Editing an antibody Fv against the molybdopterin synthase sulfur carrier subunit

The surface this antibody covers is a mostly acidic patch on the molybdopterin synthase sulfur carrier subunit from Gammaproteobacteria. It consists of a loop bearing an aspartate and a tyrosine, a helix presenting glutamates and a lysine, and the edge of a second loop. All structures and binding changes here are computed by a model, and none is measured.

Target: MITVLFFAQTKELVGTDKLELTGDYATAEEIREELSKKEGKWDLALEKGKLLVAINQTISSLDSAVADGDEVAFFPPVTGG

Starting design: VH: QVQLQESGPGLVKPSETLSLTCTVSGFSINSHVWHWVRQAPGKGLEWLGVIQRGRPPAYNTPFTSRLTISVDTSKNQFSLKLSSVTAADTAVYYCARSYGQPFDHWGQGTLVTVSS VL: EIVLTQSPDFQSVTPKEKVTITCRASQSVDRDLHWYQQKPDQSPKLLIKHVSELVSGIPSRFSGSGSGTDFTLTINSLEAEDAATYYCQQHHERPYTFGQGTKLEIK

Predicted starting complex, target first:
Amino acid sequence: MITVLFFAQTKELVGTDKLELTGDYATAEEIREELSKKEGKWDLALEKGKLLVAINQTISSLDSAVADGDEVAFFPPVTGG
Amino acid sequence: QVQLQESGPGLVKPSETLSLTCTVSGFSINSHVWHWVRQAPGKGLEWLGVIQRGRPPAYNTPFTSRLTISVDTSKNQFSLKLSSVTAADTAVYYCARSYGQPFDHWGQGTLVTVSS
Amino acid sequence: EIVLTQSPDFQSVTPKEKVTITCRASQSVDRDLHWYQQKPDQSPKLLIKHVSELVSGIPSRFSGSGSGTDFTLTINSLEAEDAATYYCQQHHERPYTFGQGTKLEIK
Repeated sequence: MITVLFFAQTKELVGTDKLELTGDYATAEEIREELSKKEGKWDLALEKGKLLVAINQTISSLDSAVADGDEVAFFPPVTGG
Repeated sequence: QVQLQESGPGLVKPSETLSLTCTVSGFSINSHVWHWVRQAPGKGLEWLGVIQRGRPPAYNTPFTSRLTISVDTSKNQFSLKLSSVTAADTAVYYCARSYGQPFDHWGQGTLVTVSS
Repeated sequence: EIVLTQSPDFQSVTPKEKVTITCRASQSVDRDLHWYQQKPDQSPKLLIKHVSELVSGIPSRFSGSGSGTDFTLTINSLEAEDAATYYCQQHHERPYTFGQGTKLEIK
């Protein structure tokens, strides 16, 4: 199980701060792509190029590996900076 | 351009071990999630198990005592061993990749017959 | 374990007719439900992912709908090349499971 967390505007757009994934995923990009296809504002919230990811509280790339038990956080970059 | 190819003996004797290899080309085996699925002649599809980098393999419940899935990174391959086979294990065996959940790439399949 | 039950098991169909195949899950799989086509002596081919997303290159006569426990694959105007066995598959939780299959034959 992978725990996905959403912060700031990303959380507001998707309407939840947390999601648990029970499937098998290789990278954070795979998770982003799957979740972006959910109904609502998920595609806007998770738009590639406007999103940062942290894996187990470490800022990472979308190509970074994920494993069972990881926390994967998505959030927007700092505006203006 | 992920391509998957199953290989191994097409005939296995009862009580022996069925051994198959899936050769992956186009991508590193460490970058994706890999599965074995089988289909008995004239029957439906049955998921056997999964392996990926950084995790122990997971198996479908009936197979937990007989099935081993492993990776050989140096050959870009993953493998299946099924011990103590019977005629009920006669099937076409597929290797597959999952991406964003569904199995989007499949090997051609290889028929393994369990017979004396 | 999530059981997927397809209906019908078998259907003999006339070209140009609309075909509907159902898949019922024993518990909710949300939208983690995918459809495959398998022609004789071939590997399964992904048709539709996440209930309704048509895979690139798949003809628009195929469509999917549903959520939770009840799902439908529709072929709006059957072509002769659509004679195949169709499987639903859930990827909501391990073990990943398939429906028993629906075989379509041309009359």

Numbering runs sequentially along each chain, without an antibody numbering scheme. At the start, heavy-chain Val33, Val50 and Arg55 and light-chain Arg94 and Tyr96 surround target Asp24, while heavy-chain CDR3 and light-chain CDR2 face the helix.

1. Heavy-chain G100A is evaluated for its effect on binding, and the predicted call is favorable. This CDR3 position hydrogen-bonds through its backbone to target Glu30 both before and after, so the contacts don't explain the gain. Alanine is less flexible than glycine and may steady the loop. The edit is carried forward.

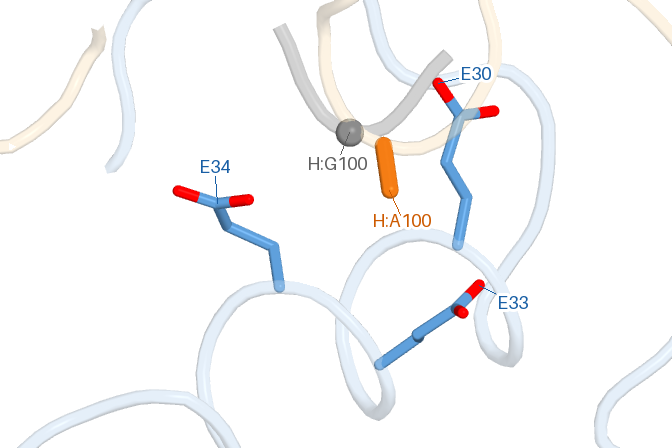
Heavy-chain G100A, with the old residue in gray, the new one in orange, and target Glu30, Glu33 and Glu34 in blue. Each close-up shows one of several predicted models, with close polar atoms joined by dashes; a bond that most other predictions lack is treated as absent in the text.

2. Heavy-chain R55E makes predicted binding much weaker. In the best design so far, this CDR2 arginine hydrogen-bonds to the backbone of target Gly23 and lies against target Asp68 in a salt bridge. The glutamate variant cannot be placed reliably, but it probably trades attraction for repulsion beside an acidic surface. Arginine stays.

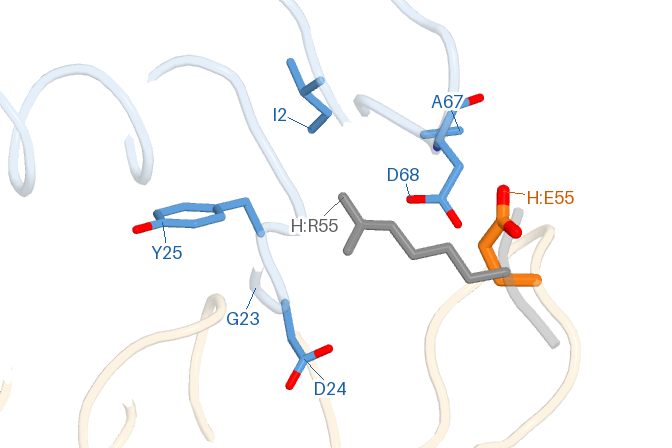
Heavy-chain R55E laid onto the earlier design's pose, with target Gly23, Asp24 and Asp68.

3. Heavy-chain V50Y plus R53I against this target: strongly unfavorable in the prediction. Of these CDR2 residues, Val50 rests against target Asp24, while Arg53 only grazes target Ala65. The model finds no convincing arrangement for the variant. A tyrosine ring could crowd the space around the aspartate, though this pairing can't apportion the blame. Both edits are dropped.

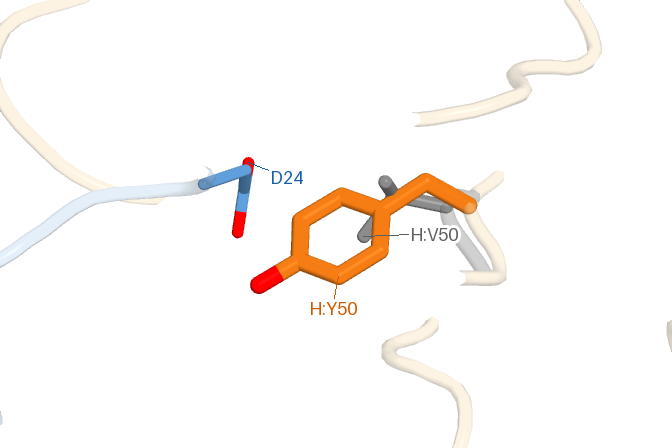
Heavy-chain V50Y superimposed on the earlier design's pose, beside target Asp24.

4. The variant with heavy-chain V33I and light-chain E53D is predicted to bind far less tightly than the best design so far. Heavy-chain Val33, in CDR1, nestles against target Asp24, Tyr25 and Ala26. Light-chain Glu53, in CDR2, pairs with target Lys37 while sitting near the like-charged target Glu33. Extra bulk at the loop or shorter reach toward the lysine could be responsible, but the new contacts are uncertain. Neither edit is kept.

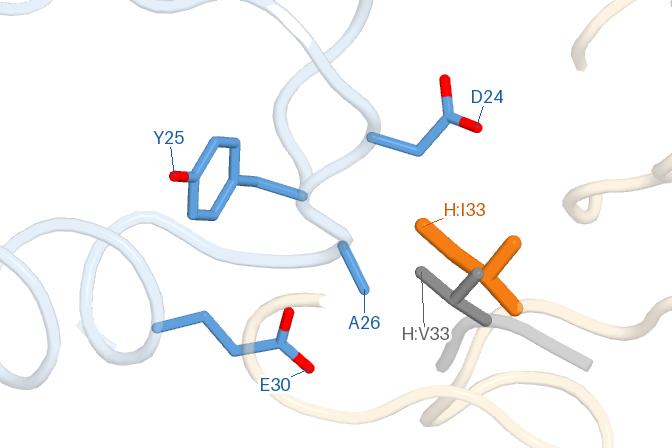
Heavy-chain V33I with target Asp24, Tyr25, Ala26 and Glu30.

5. Bottom line on heavy-chain H32A: poorer predicted binding. This CDR1 histidine only brushes target Ala26, which hardly accounts for the loss, and the alanine variant has no dependable modelled placement. The ring may help shape its own loop, and it is retained.

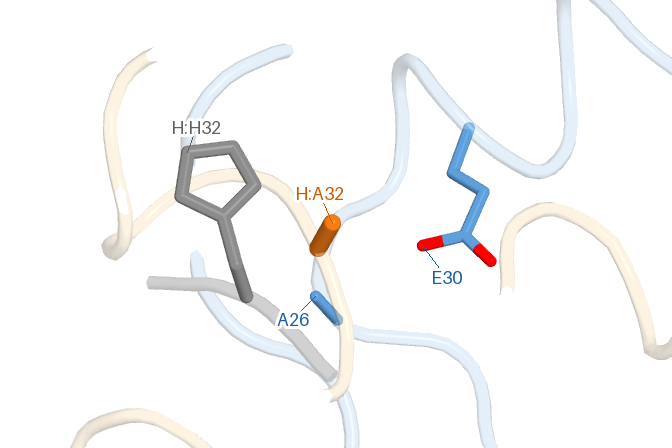
Heavy-chain H32A with target Ala26 and Glu30.

6. Heavy-chain R53I is evaluated by itself, and the computed call is unfavorable. The arginine's glancing contact with target Ala65 explains little, and where the isoleucine would sit is unclear. Positive charge may help near this acidic patch even without a salt bridge. The loss is smaller than in variant 3, suggesting that V50Y adds a cost there. The edit is dropped.

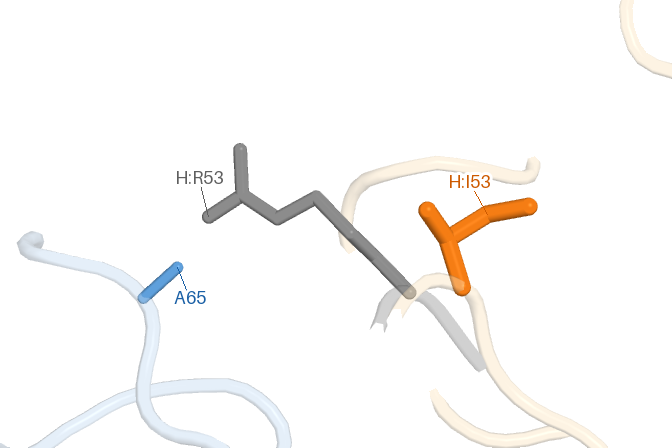
Heavy-chain R53I with target Ala65.

7. Light-chain Y96R leaves predicted binding about the same. The CDR3 tyrosine lies against target Asp24 and hydrogen-bonds to it. Arginine makes a salt bridge instead, and light-chain His91 picks up a hydrogen bond to the same aspartate. These look like comparable ways of satisfying a carboxylate. With no clear gain, tyrosine stays.

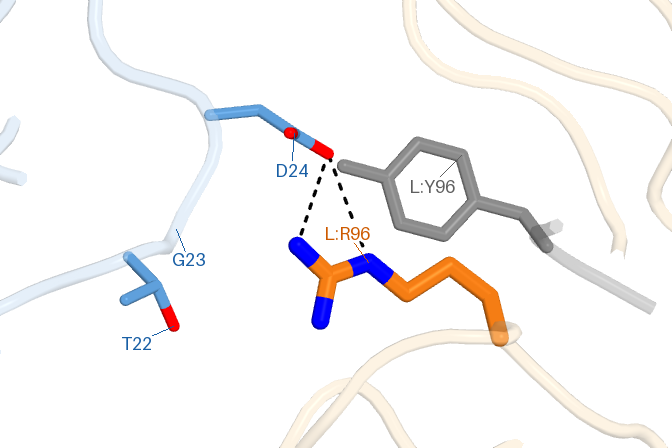
Light-chain Y96R with target Thr22, Gly23 and Asp24.

8. Heavy-chain Y99N against this target: predicted to be strongly unfavorable. The CDR3 tyrosine lies across target Glu30 and Glu33 on the helix. Glutamates have nonpolar stems that a ring can cover, and asparagine is probably too small and polar for that job, although the variant gives no trustworthy geometry to check. The edit is discarded.

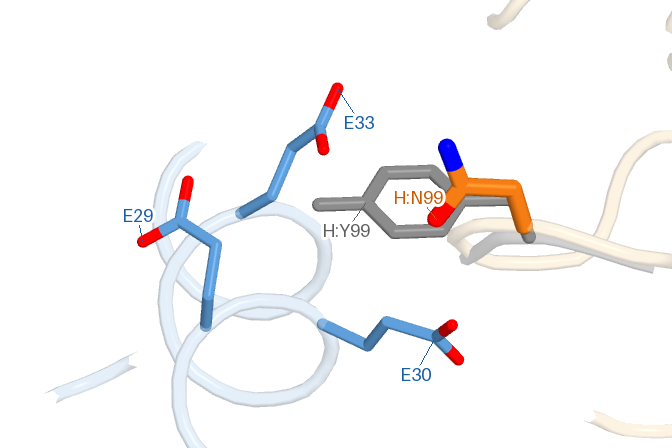
Heavy-chain Y99N with target Glu29, Glu30 and Glu33.

9. Taken as a pair, heavy-chain Q101N and P102Y give a variant expected to bind far more tightly than the best design so far. Previously, Gln101 in CDR3 touches and hydrogen-bonds to target Glu34, while Pro102 makes no consistent contact. The new asparagine keeps a bond to Glu34 and also engages the target loop, hydrogen-bonding to the Asp24 backbone and to Tyr25, against which it rests. The new tyrosine hydrogen-bonds to target Glu33. Elsewhere, heavy-chain Ala100 settles against target Glu30, and light-chain Arg31 bonds to the backbone of target Lys37 and touches target Lys38. Tying the target's loop and helix together plausibly drives the gain, but neither edit can be credited separately. Both are carried forward.

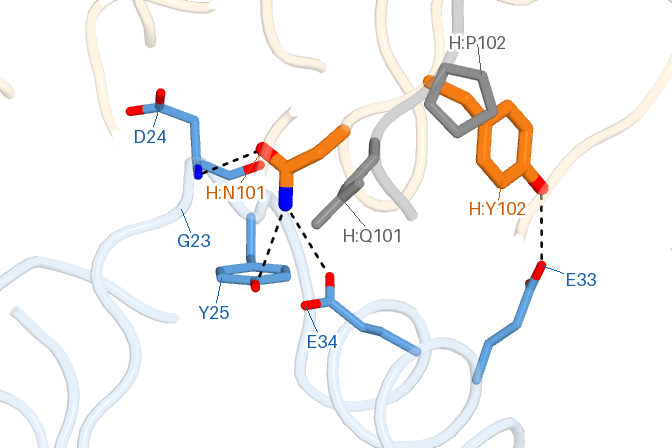
Heavy-chain Q101N and P102Y with target Gly23, Asp24, Tyr25, Glu33 and Glu34.

10. Bottom line on heavy-chain Y99F: improved binding in the model. The tyrosine covers target Glu30 and Glu33 and hydrogen-bonds to the latter. Phenylalanine loses that bond but keeps the packing. Together with variant 8, this suggests that the ring is what matters, perhaps because heavy-chain Tyr102 already offers that glutamate a hydroxyl. The edit is carried forward.

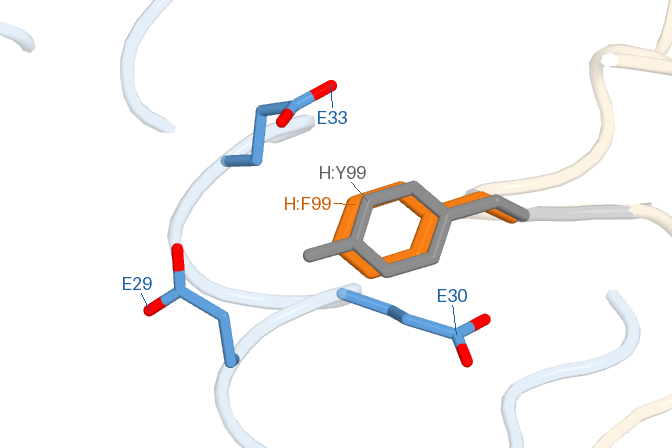
Heavy-chain Y99F with target Glu29, Glu30 and Glu33.

11. Heavy-chain R55H is evaluated next, and the predicted call is strongly unfavorable. The arginine now forms salt bridges with target Asp24 and Asp68. Histidine still touches Asp68 but makes neither bridge, presumably because it is shorter and mostly uncharged. The disturbance spreads: heavy-chain Asn101 loses its packing against target Gly23 and Tyr25, as does light-chain His50 against target Glu34. Arginine stays.

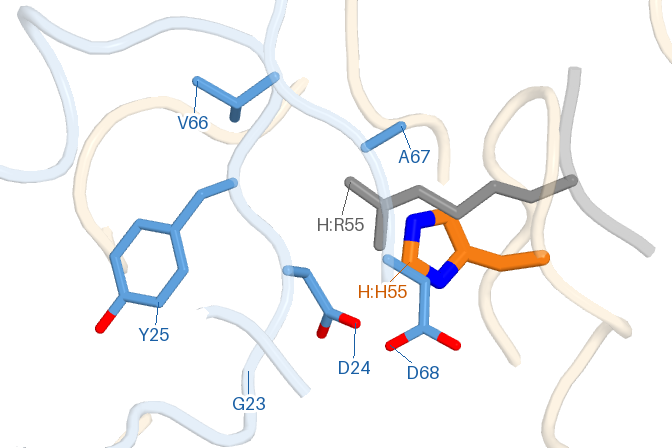
Heavy-chain R55H with target Gly23, Asp24, Tyr25 and Asp68.

12. Heavy-chain V33M with light-chain E53D makes modelled binding much weaker. Locally little changes, since methionine touches target Asp24, Tyr25 and Ala26 as valine does, and aspartate keeps the salt bridge to target Lys37. However, heavy-chain Gln52 loses its hydrogen bond to the target Tyr25 backbone, and heavy-chain Asn101 loses its bond to target Glu34. Heavy-chain Arg55 gives up its bridge to target Asp24 and gains contact with target Ala67. Either edit might shift the binder enough to break these bonds, and neither is kept.

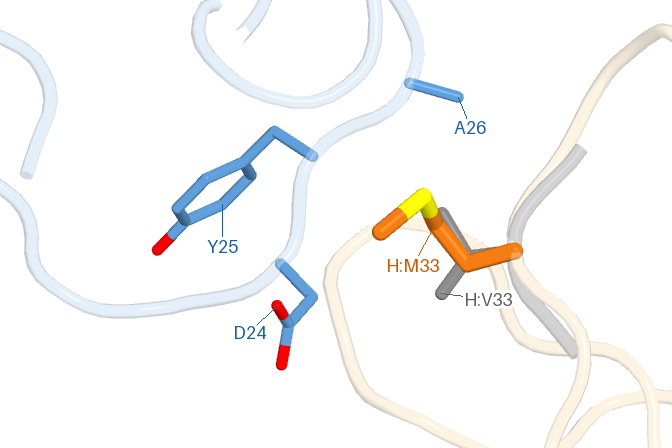
Heavy-chain V33M with target Asp24, Tyr25 and Ala26.

13. Heavy-chain V33Y against this target: computed to be strongly unfavorable. Valine fits against target Asp24, Tyr25 and Ala26, whereas the tyrosine variant has no well-defined fit. Here the position is edited alone, and the likely reading is that it has little spare room. That would also fit variants 4 and 12, without clearing light-chain E53D. Valine stays.

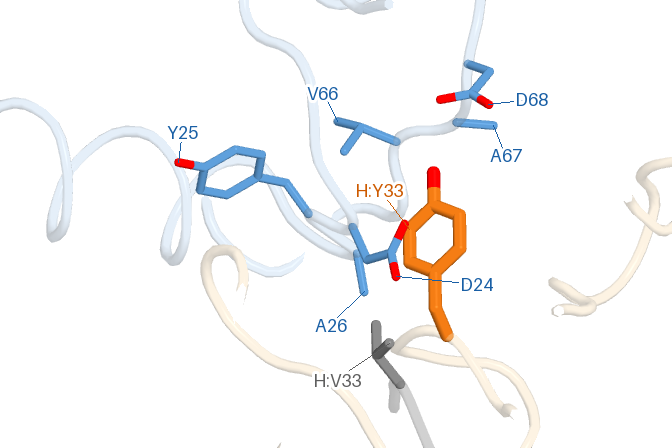
Heavy-chain V33Y with target Asp24, Tyr25, Ala26 and Asp68.

14. Taken alone, the heavy-chain Y102H variant may well bind less tightly than the best design so far, according to the prediction. Tyrosine leans on target Glu33 and hydrogen-bonds to it, while the shorter histidine scarcely reaches it. Heavy-chain Asn101 also loses its packing along target Gly23, Asp24 and Tyr25, and light-chain Glu53 ends up near the like-charged target Glu33. Tyrosine seems to help seat the surrounding loop, and it is retained.

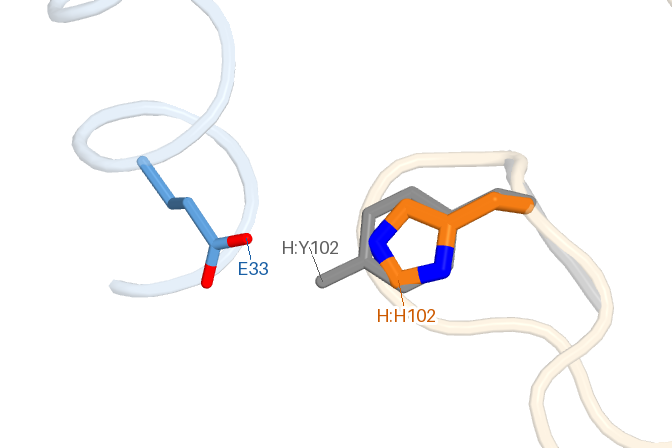
Heavy-chain Y102H with target Glu33.

15. Bottom line on heavy-chain R53S with light-chain K49E: much poorer predicted binding. Serine gives up the arginine's faint contact with target Ala65. Light-chain Lys49, a framework residue, forms a salt bridge with target Glu33, and glutamate puts a like charge there instead, though it pairs with target Lys37. Light-chain His50 switches its hydrogen bond from target Glu33 to Glu34. Heavy-chain Arg55 loses its bridge to target Asp24, and heavy-chain Asn101 its bond to target Glu34. The charge reversal is a natural suspect, but variant 6 suggests that replacing heavy-chain Arg53 can be costly too. Both edits are dropped.

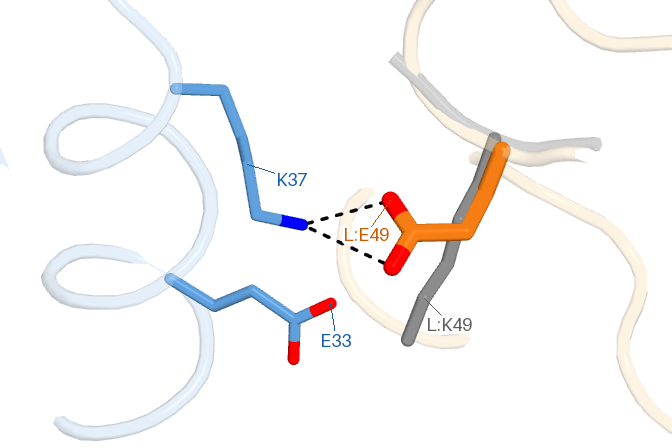
Light-chain K49E with target Glu33 and Lys37.

16. Heavy-chain R55F is evaluated for its effect on binding, and the modelled call is strongly unfavorable. The variant's placement is unresolved, but a phenyl ring cannot reproduce the salt bridges to target Asp24 and Asp68. Since glutamate and histidine also fare badly, the position appears to need a long, positively charged side chain. Arginine stays.

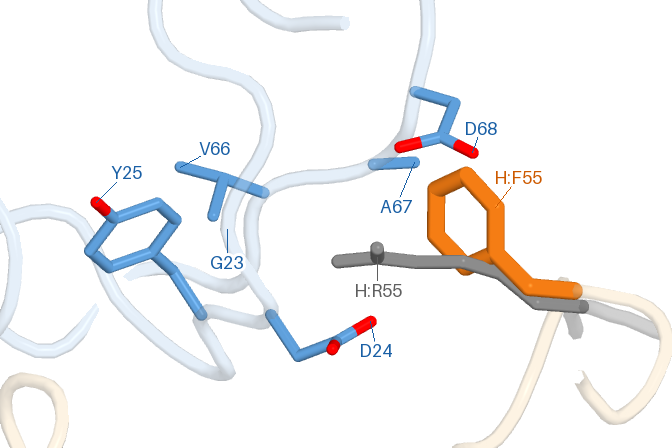
Heavy-chain R55F laid onto the earlier design's pose, with target Asp24, Tyr25 and Asp68.

The best design overall is variant 10, carrying heavy-chain Y99F, G100A, Q101N and P102Y. It is predicted to bind far better than the starting design, and its interface is modelled with confidence.

Final design: VH: QVQLQESGPGLVKPSETLSLTCTVSGFSINSHVWHWVRQAPGKGLEWLGVIQRGRPPAYNTPFTSRLTISVDTSKNQFSLKLSSVTAADTAVYYCARSFANYFDHWGQGTLVTVSS VL: EIVLTQSPDFQSVTPKEKVTITCRASQSVDRDLHWYQQKPDQSPKLLIKHVSELVSGIPSRFSGSGSGTDFTLTINSLEAEDAATYYCQQHHERPYTFGQGTKLEIK

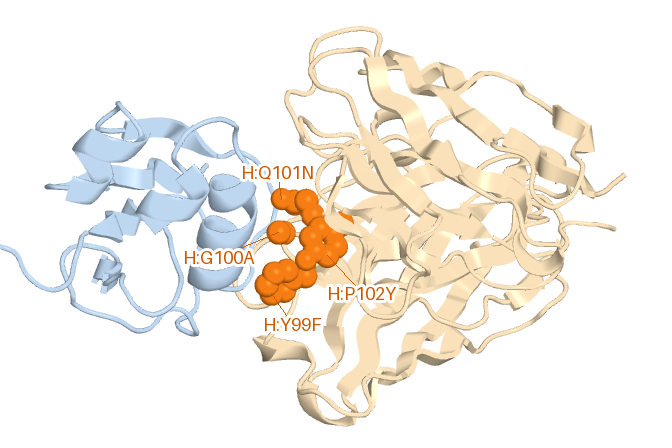
The whole final complex, with the target in pale blue, the binder in pale orange, and side chains that differ from the start as orange spheres.

At the target loop, the predictions favor surrounding Asp24 with positive charge and hydrogen-bond donors. Heavy-chain Arg55 bridges it and target Asp68, light-chain Arg94 also pairs with it, and light-chain position 96 accepts tyrosine or arginine. Compact valines at heavy-chain 33 and 50 supply the packing, while heavy-chain Gln52 holds the loop's backbone.

Along the helix, they favor a heavy-chain CDR3 with a ring at 99, preferably phenylalanine, and alanine at 100. These are followed by the Asn101 and Tyr102 pair, which links the target loop to target Glu33 and Glu34. Light-chain Lys49 and Glu53 complement the charges of target Glu33 and Lys37.

The predictions argue against enlarging heavy-chain Val33, removing the ring at heavy-chain 99, shortening heavy-chain Tyr102 or replacing heavy-chain Arg55, and probably against any new acid facing the target's carboxylates. They also favor keeping heavy-chain His32 and Arg53, even though both make only slight contact with the target.